# Reshaping a nanobody against a xylosidase

One step from the end of the target chain sat a proline, surrounded by tyrosine, tryptophan and other side chains of the starting nanobody. That chain came from an Oscillospiraceae xylan 1,4-beta-xylosidase and may represent just one domain.

Target: MAKKGPSRFIEVFSQKTPGVTKVLVDTVTGVNYLFHFESEGYGAASGLTPLLNPDGSVVVTPPEMFLPPQ

Starting nanobody: QVQLQESGGGLVAAGGSLRLSCAASGNFSIILTMGWYRQAPGKERELVASITITGSTNYADSVKGRFTISRDNAKNTVYLAMASLKPEDTAVYYCAAREFPKLKGLTPKFQPKDYWGQGTQVTVSS

Folding the sequences together gives this model.
């Protein structure tokens, strides 16, 4: 295998207080995911969920964001 | 927020080659798409080539088969390898980048931020 392809999921947001919170974008579908991880005392917990708009719909990055600069 | 620095332009004989580079620096989150545009005197600026963060490329018909765009995501640098250069390729070449804006507030806003370099002259002599 001469070449690896680009990552399907890209990180577009990261915050380290409290814990680690990230937003990942699936570059195939545009769906945004919210990831959170905490480590406290003797344990760790993580979660992954689609990021939602206030109306409950899934946040989707428009394909226009990938067009060449204008 | 984003500064784009082009390099690699100059004077070259027809049939020759050049490699342009453009590095993005500054305070930014993610550069989704980078590209090269060119503008010859008296003409409108035109897209030469673009490449997305996932590696998808697009080329103007006039340069297909002669130019190759590539990108180093770790360095946020885009390259344009130009071969078989012709006098009609003479132009100022501009680097451009589209940033995924930093998320603010409670709701993401998808308003792209586009940045442009100052340009580098490419001159192809006959």
């Amino acid at each position: 295998m001469a070449k690896k392809g680009p990552s399907r999921f890209i990180e577009v947001f990261s915050q380290k207080t409290p814990g680690v919170t990230k937003v990942l974008v699936d570059t195939v579908t545009g769906v945004n995911y919210l990831f959170h991880f905490e480590s406290e005392g003797y344990g760790a917990a993580s979660g992954l969920t689609p990021l939602l708009n206030p109306d409950g719909s899934v946040v989707v990055t428009p394909p226009e964001m990938f067009l060449p600069p204008q | 927020q984003v500064q784009l620095q082009e390099s690699g332009g100059g004077l070259v004989a027809a049939g020759g080659s050049l490699r342009l580079s453009c590095a993005a620096s500054g305070n930014f989150s993610i550069i989704l798409t980078m590209g090269w545009y060119r503008q010859a005197p008296g003409k409108e600026r035109e897209l030469v080539a673009s490449i997305t963060i996932t590696g998808s490329t697009n080329y103007a018909d006039s340069v297909k088969g002669r130019f190759t765009i590539s990108r180093d995501n770790a360095k946020n640098t885009v390259y344009l390898a130009m071969a078989s250069l012709k006098p009609e390729d003479t132009a100022v070449y501009y680097c451009a980048a589209r940033e995924f804006p930093k998320l603010k507030g409670l709701t993401p806003k998808f308003q792209p931020k586009d940045y442009w370099g100052q340009g580098t002259q490419v001159t192809v002599s006959s």

All structures and effects described here were predicted by computer, with the interface as the basis for comparison, and none was measured. Numbering runs sequentially along each chain rather than following an antibody scheme. Every substitution was made in the binder.

## Phe100 to Leu, Leu103 to Trp

In CDR3, Phe100 rested against the target's Val12 and Thr61, and Leu103 against Phe13 and Val23. Replacing both left predicted affinity about the same, so the starting design stayed.

Trp103 added contact with the target's Leu51 and a backbone hydrogen bond to Val12, while Leu100 traded Thr61 for Met65. Gains and losses may have cancelled.

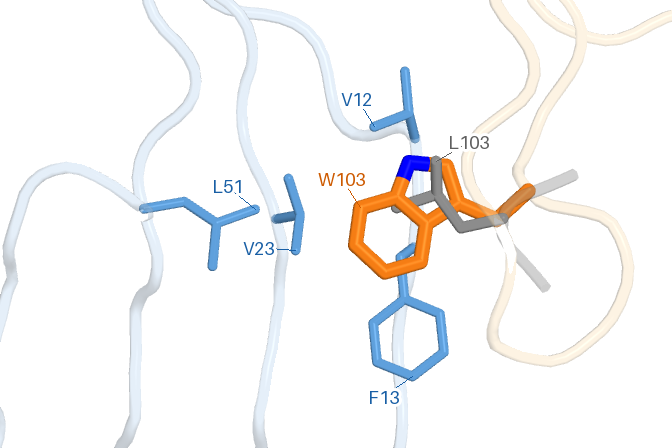
Leu103 to Trp beside the target's Val12, Phe13, Val23 and Leu51, with the old side chain gray, the new one orange and target residues blue. Dashes in these pictures mark polar contacts in a single prediction; the text goes by what most predictions agree on, which may be fewer bonds.

## Thr54 to Asp, Ser56 to Arg, Gln111 to Glu

Thr54 in CDR2 touched the target's Pro6 and Thr27, whereas Ser56 and CDR3's Gln111 had no lasting contacts. The predicted effect was positive, and this mutant became the best design so far.

Asp54 kept Thr27, Arg56 hydrogen-bonded to that residue's backbone, and Glu111 remained unengaged. The binder's Ile53 also gained a backbone hydrogen bond with the target's Ser7. Better anchoring of CDR2 seemed a likely reason, although no substitution was tested alone.

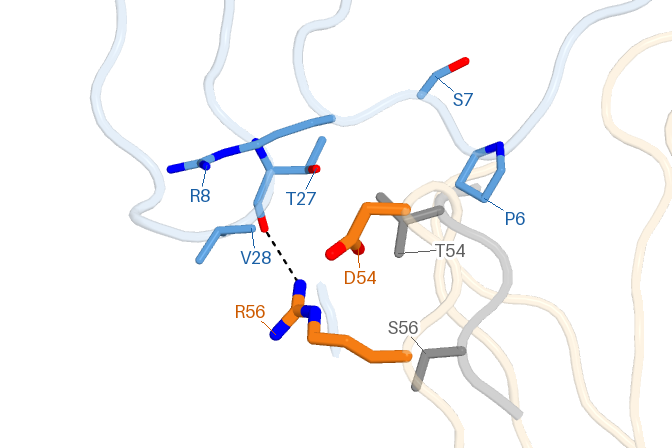
Thr54 to Asp and Ser56 to Arg near the target's Pro6, Arg8 and Thr27.

## Arg56 to Glu, Phe110 to Glu

Arg56 held its bond to the target's Thr27, and Phe110 in CDR3 lay against Thr61, Pro62 and Met65. Two glutamates here were expected to reduce affinity and were not kept.

No reliable bound structure emerged. Glutamate normally cannot donate a hydrogen bond as arginine does, and its charge probably suited the largely nonpolar patch under Phe110 poorly.

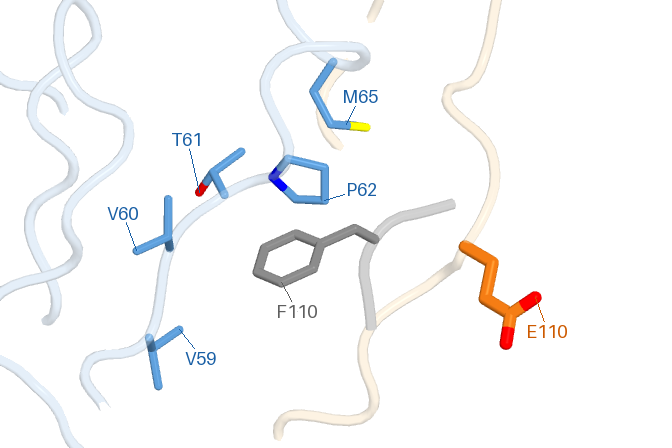
Phe110 to Glu, laid onto the earlier design's pose, near the target's Thr61, Pro62 and Met65.

## Thr33 to Ser, Phe110 to Gly, Asp114 to Trp

Thr33 in CDR1 hydrogen-bonded to the backbone of the target's Phe66 and touched Leu67 and Pro68. Phe110 covered the Pro62 patch, and CDR3's Asp114 met Pro69. A predicted loss ruled this mutant out.

Its placement was uncertain. Serine retained a hydroxyl, so losing the phenyl ring or crowding Pro69 with tryptophan seemed likelier causes.

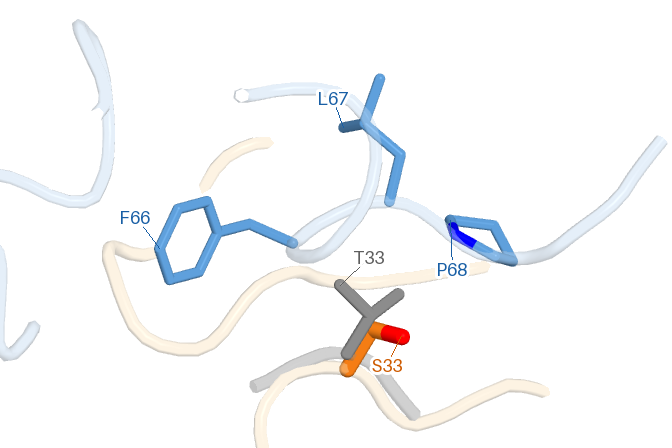
Thr33 to Ser beside the target's Phe66, Leu67 and Pro68.

## Arg98 to Ile, Phe110 to Ile, Asp114 to Ile

Arg98 in CDR3 hydrogen-bonded to the backbone of the target's Glu64 and leaned on Met65 and Pro69. Phe110 also touched Met65, and Asp114 Pro69. With isoleucine at all three positions, predicted affinity fell sharply, and the mutant was dropped.

It could not be placed with confidence. Even this proline-rich surface exposed backbone oxygens, which an isoleucine side chain could not have satisfied.

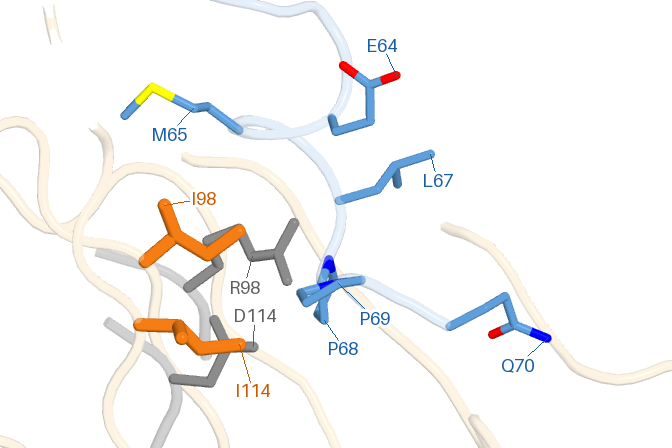
Arg98 to Ile and Asp114 to Ile near the target's Glu64, Met65 and Pro69.

## Thr52 to Ile, Arg98 to Leu

Thr52 in CDR2 only grazed the target's Phe66, while Arg98 reached Glu64, Met65 and Pro69. The predicted effect was strongly negative, so neither substitution stayed.

The complex was poorly defined. Losing arginine's hydrogen bond was a plausible cause, though Ile52 may have contributed.

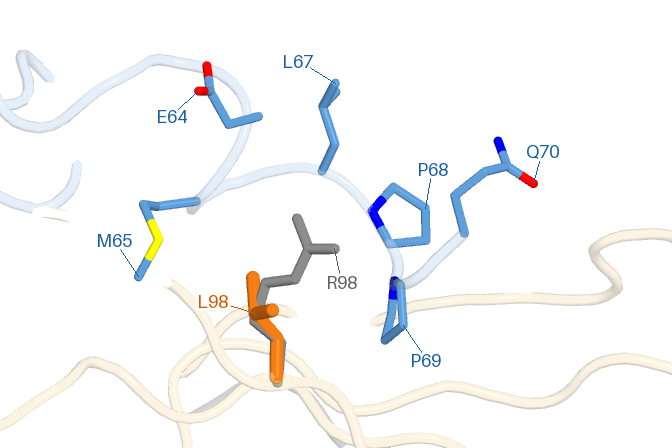
Arg98 to Leu near the target's Glu64, Met65 and Pro69.

## Asp54 to Thr, Ala96 to Gly, Leu103 to Ala

Asp54 contacted the target's Thr27. In CDR3, Ala96 touched Pro69, and Leu103 now sat against Val12. This combination was expected to reduce affinity and was set aside.

Without a dependable bound structure, the cause was unclear. Two side chains had shrunk and a charge had gone, and any of these could have mattered.

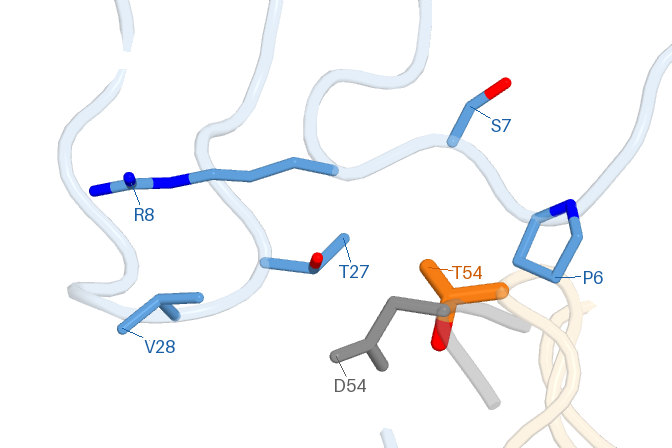
Asp54 to Thr near the target's Pro6, Arg8 and Thr27.

## Pro108 to Arg, Asp114 to Tyr

Pro108 in CDR3 had no persistent contact in this design, and Asp114 bordered the target's Pro69. The pair brought a large predicted loss and was discarded.

No convincing binding arrangement appeared. Proline may have helped shape the loop, or tyrosine may have been too bulky beside Pro69.

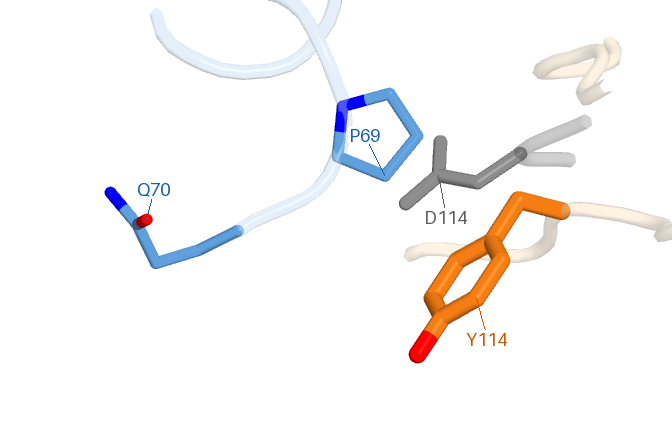
Asp114 to Tyr beside the target's Pro69 and Gln70.

## Ala96 to Gly, Leu103 to Pro

Ala96 lay against the target's Pro69, and Leu103 against Val12. The predicted effect was neutral, leaving the best design so far in place.

Both new residues merely brushed their partners, suggesting that the old contacts contributed little. Gly96 thus looked less responsible for the earlier predicted loss than Thr54 or Ala103.

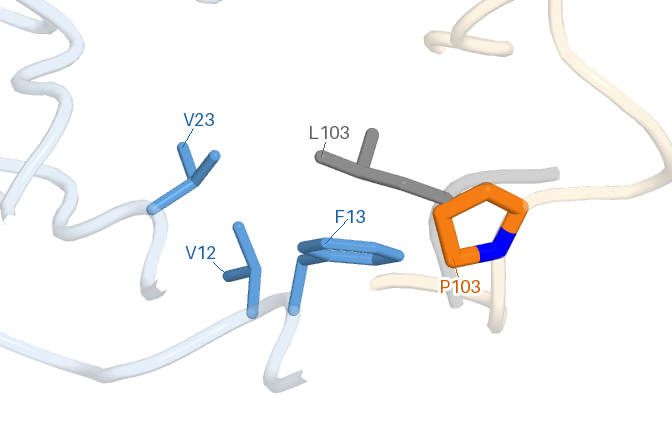
Leu103 to Pro near the target's Val12, Phe13 and Val23.

## Thr33 to Arg, Asp114 to Pro

Thr33 nestled against the target's Phe66, Leu67 and Pro68, with Asp114 next to Pro69. These substitutions were expected to reduce affinity greatly and were rejected.

The binder's position was unresolved. Arginine may have overfilled threonine's space, and proline could have distorted the base of CDR3.

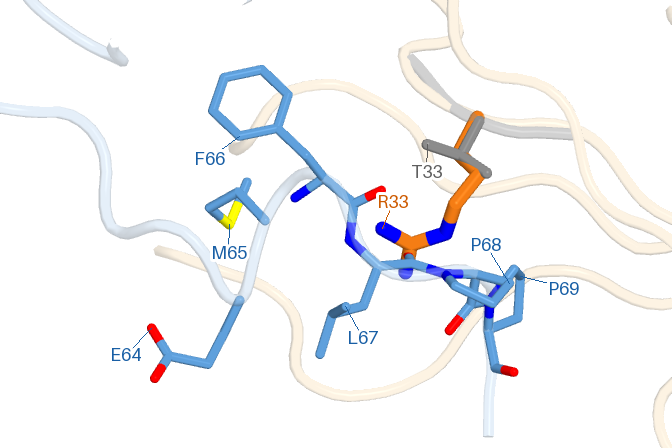
Thr33 to Arg, laid onto the earlier design's pose, near the target's Phe66, Leu67 and Pro68.

## Ala97 to Gly, Arg98 to Leu

Ala97 in CDR3 scarcely reached the target's Pro69, while Arg98 bonded to the Glu64 backbone. Another large predicted loss followed, and the mutant was abandoned.

Again there was no trustworthy complex. Leu98 had now fared badly with different partner substitutions, strengthening the inference that arginine mattered.

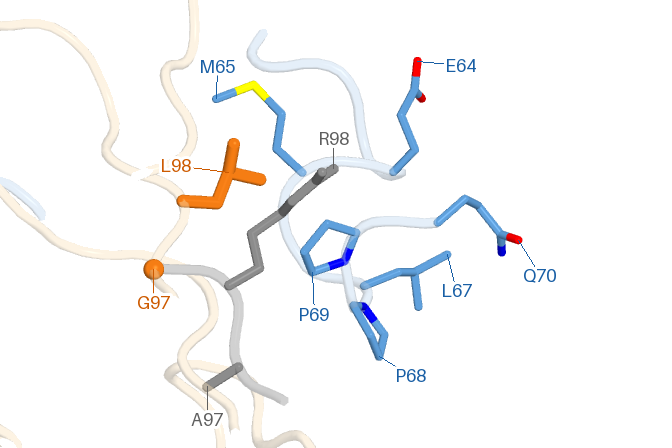
Ala97 to Gly and Arg98 to Leu near the target's Glu64, Met65 and Pro69.

## Leu32 to Ile, Leu103 to Trp

Leu32 in CDR1 touched the target's Met65 and Phe66, and Leu103 touched Val12. This pair was expected to enhance affinity and gave the new best design so far.

Ile32 kept Phe66 and exchanged Met65 for Thr27. Trp103 again spread over Val12, Phe13, Val23 and Leu51, with a backbone hydrogen bond to Val12. Its broad ring plausibly suited this hydrophobic patch. However, it had brought no predicted gain alongside Leu100, so retaining Phe100, adding Ile32 or the revised CDR2 may also have counted.

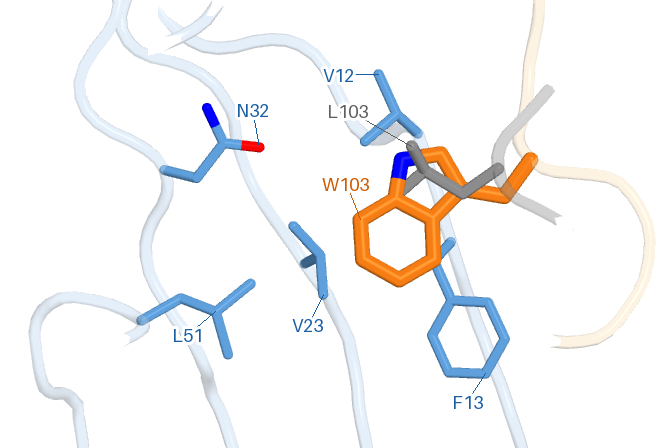
Leu103 to Trp among the target's Val12, Phe13, Val23 and Leu51.

## Ile32 to Thr, Phe110 to Leu, Asp114 to Trp

Ile32 contacted the target's Thr27 and Phe66, and Phe110 met Thr61 and Pro62. Asp114 touched Pro69 and hydrogen-bonded to the Gln70 backbone. The predicted effect was heavily negative, and nothing was carried forward.

The mutant lacked a credible bound structure. Reduced nonpolar surface at positions 32 and 110, or added bulk at 114, might have been responsible.

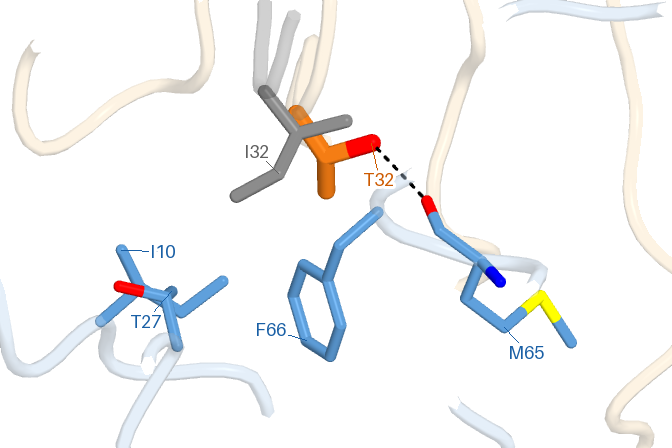
Ile32 to Thr near the target's Thr27, Met65 and Phe66.

## Ile32 to Ser, Ile53 to Asn, Arg98 to Asn

Both isoleucines touched the target's Thr27, with Ile32 also on Phe66 and Ile53 on Ser7. Arg98 bonded to the backbones of Glu64 and Leu67. Predicted affinity dropped steeply, so the mutant was passed over.

Its orientation was uncertain. Serine and asparagine probably replaced the isoleucines' packing poorly, and Asn98, though polar, lacked arginine's reach.

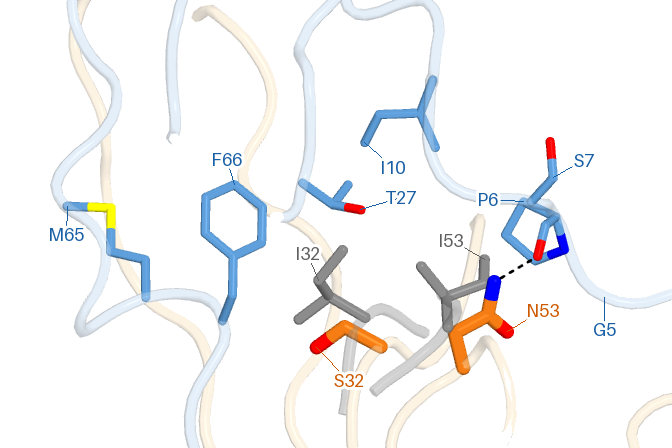
Ile32 to Ser and Ile53 to Asn near the target's Ser7, Thr27 and Phe66.

## Gly105 to Thr, Pro112 to Ala

Within CDR3, Gly105 skimmed the target's Phe13 and Pro112 pressed against Met65. A predicted gain made this mutant the best design so far.

Thr105 hardly touched Phe13, and Ala112 hardly touched Met65, so their own contacts offered no explanation. Elsewhere, the binder's Lys102, Leu106 and Pro108 picked up the target's Glu11, Leu34 and Val59, respectively. The loop may have settled into a better shape.

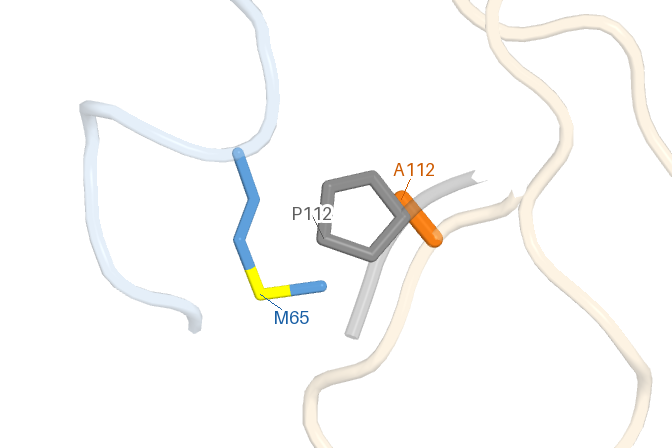
Pro112 to Ala beside the target's Met65.

## Ser29 to Asp, Phe110 to His

Ser29 in CDR1 had no regular partner, while Phe110 spanned the target's Val59, Thr61, Pro62 and Met65. The predicted loss was large, and the mutant was not adopted.

Asp29 remained unengaged. His110 hydrogen-bonded to Thr61 but lost Val59, and the binder's hydrogen bonds from Ile53 to Ser7 and from Asp54 to Thr27 disappeared. A polar ring may have suited the patch less well, although Asp29 could have caused the more distant changes.

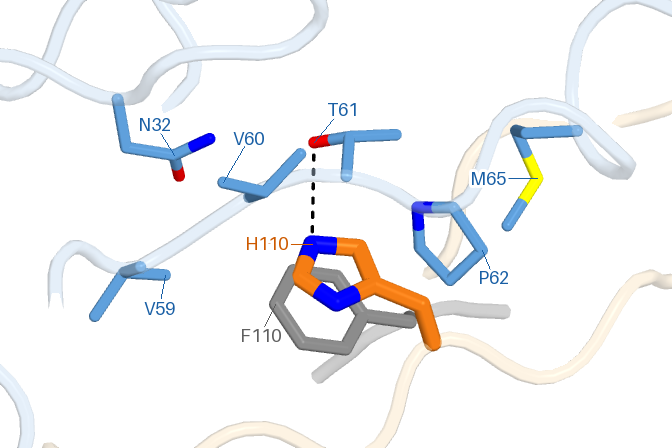
Phe110 to His near the target's Val59, Thr61, Pro62 and Met65.

## The final design

The best design overall combined Ile32, Asp54, Arg56, Trp103, Thr105, Glu111 and Ala112. It was expected to have much higher affinity than the starting nanobody, with moderate confidence in the modelled interface.

Final sequence: QVQLQESGGGLVAAGGSLRLSCAASGNFSIIITMGWYRQAPGKERELVASITIDGRTNYADSVKGRFTISRDNAKNTVYLAMASLKPEDTAVYYCAAREFPKWKTLTPKFEAKDYWGQGTQVTVSS

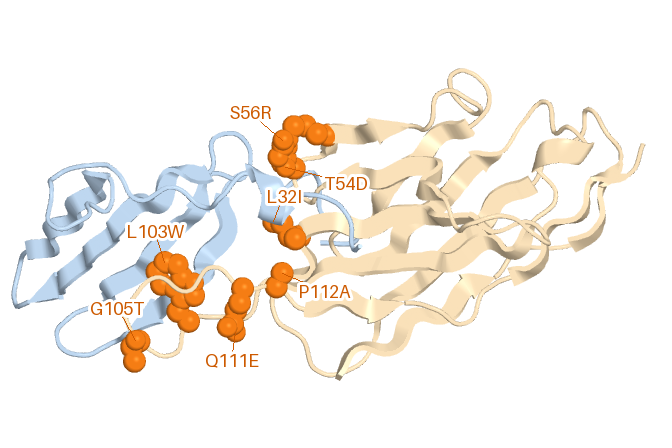
The final complex, with the target pale blue, the binder pale orange and side chains that differ from the start shown as orange spheres.

## What this target wants

The predictions favored hydrogen-bond donors aimed at the target's exposed backbone: Arg98 for Glu64 and Leu67, compact Thr33 for Phe66, and Arg56 for Thr27, with Asp54 alongside. The framework's Tyr37 and Trp116 flanked the target's Pro69 in both the starting and final designs.

They also favored aromatic coverage of nonpolar patches, with Phe110 over the target's Pro62 and Met65, Phe100 nearby, and Trp103 over Phe13, Val23 and Leu51. Hydrophobic Ile32 and Ile53 met Phe66 and Ile10, respectively.

Every mutant that replaced Arg98, Phe110, Asp114 or Thr33 showed a predicted loss, as did those with a polar residue at position 32. Because substitutions always came in groups, individual blame remained an inference, but these were the changes the predictions suggested avoiding.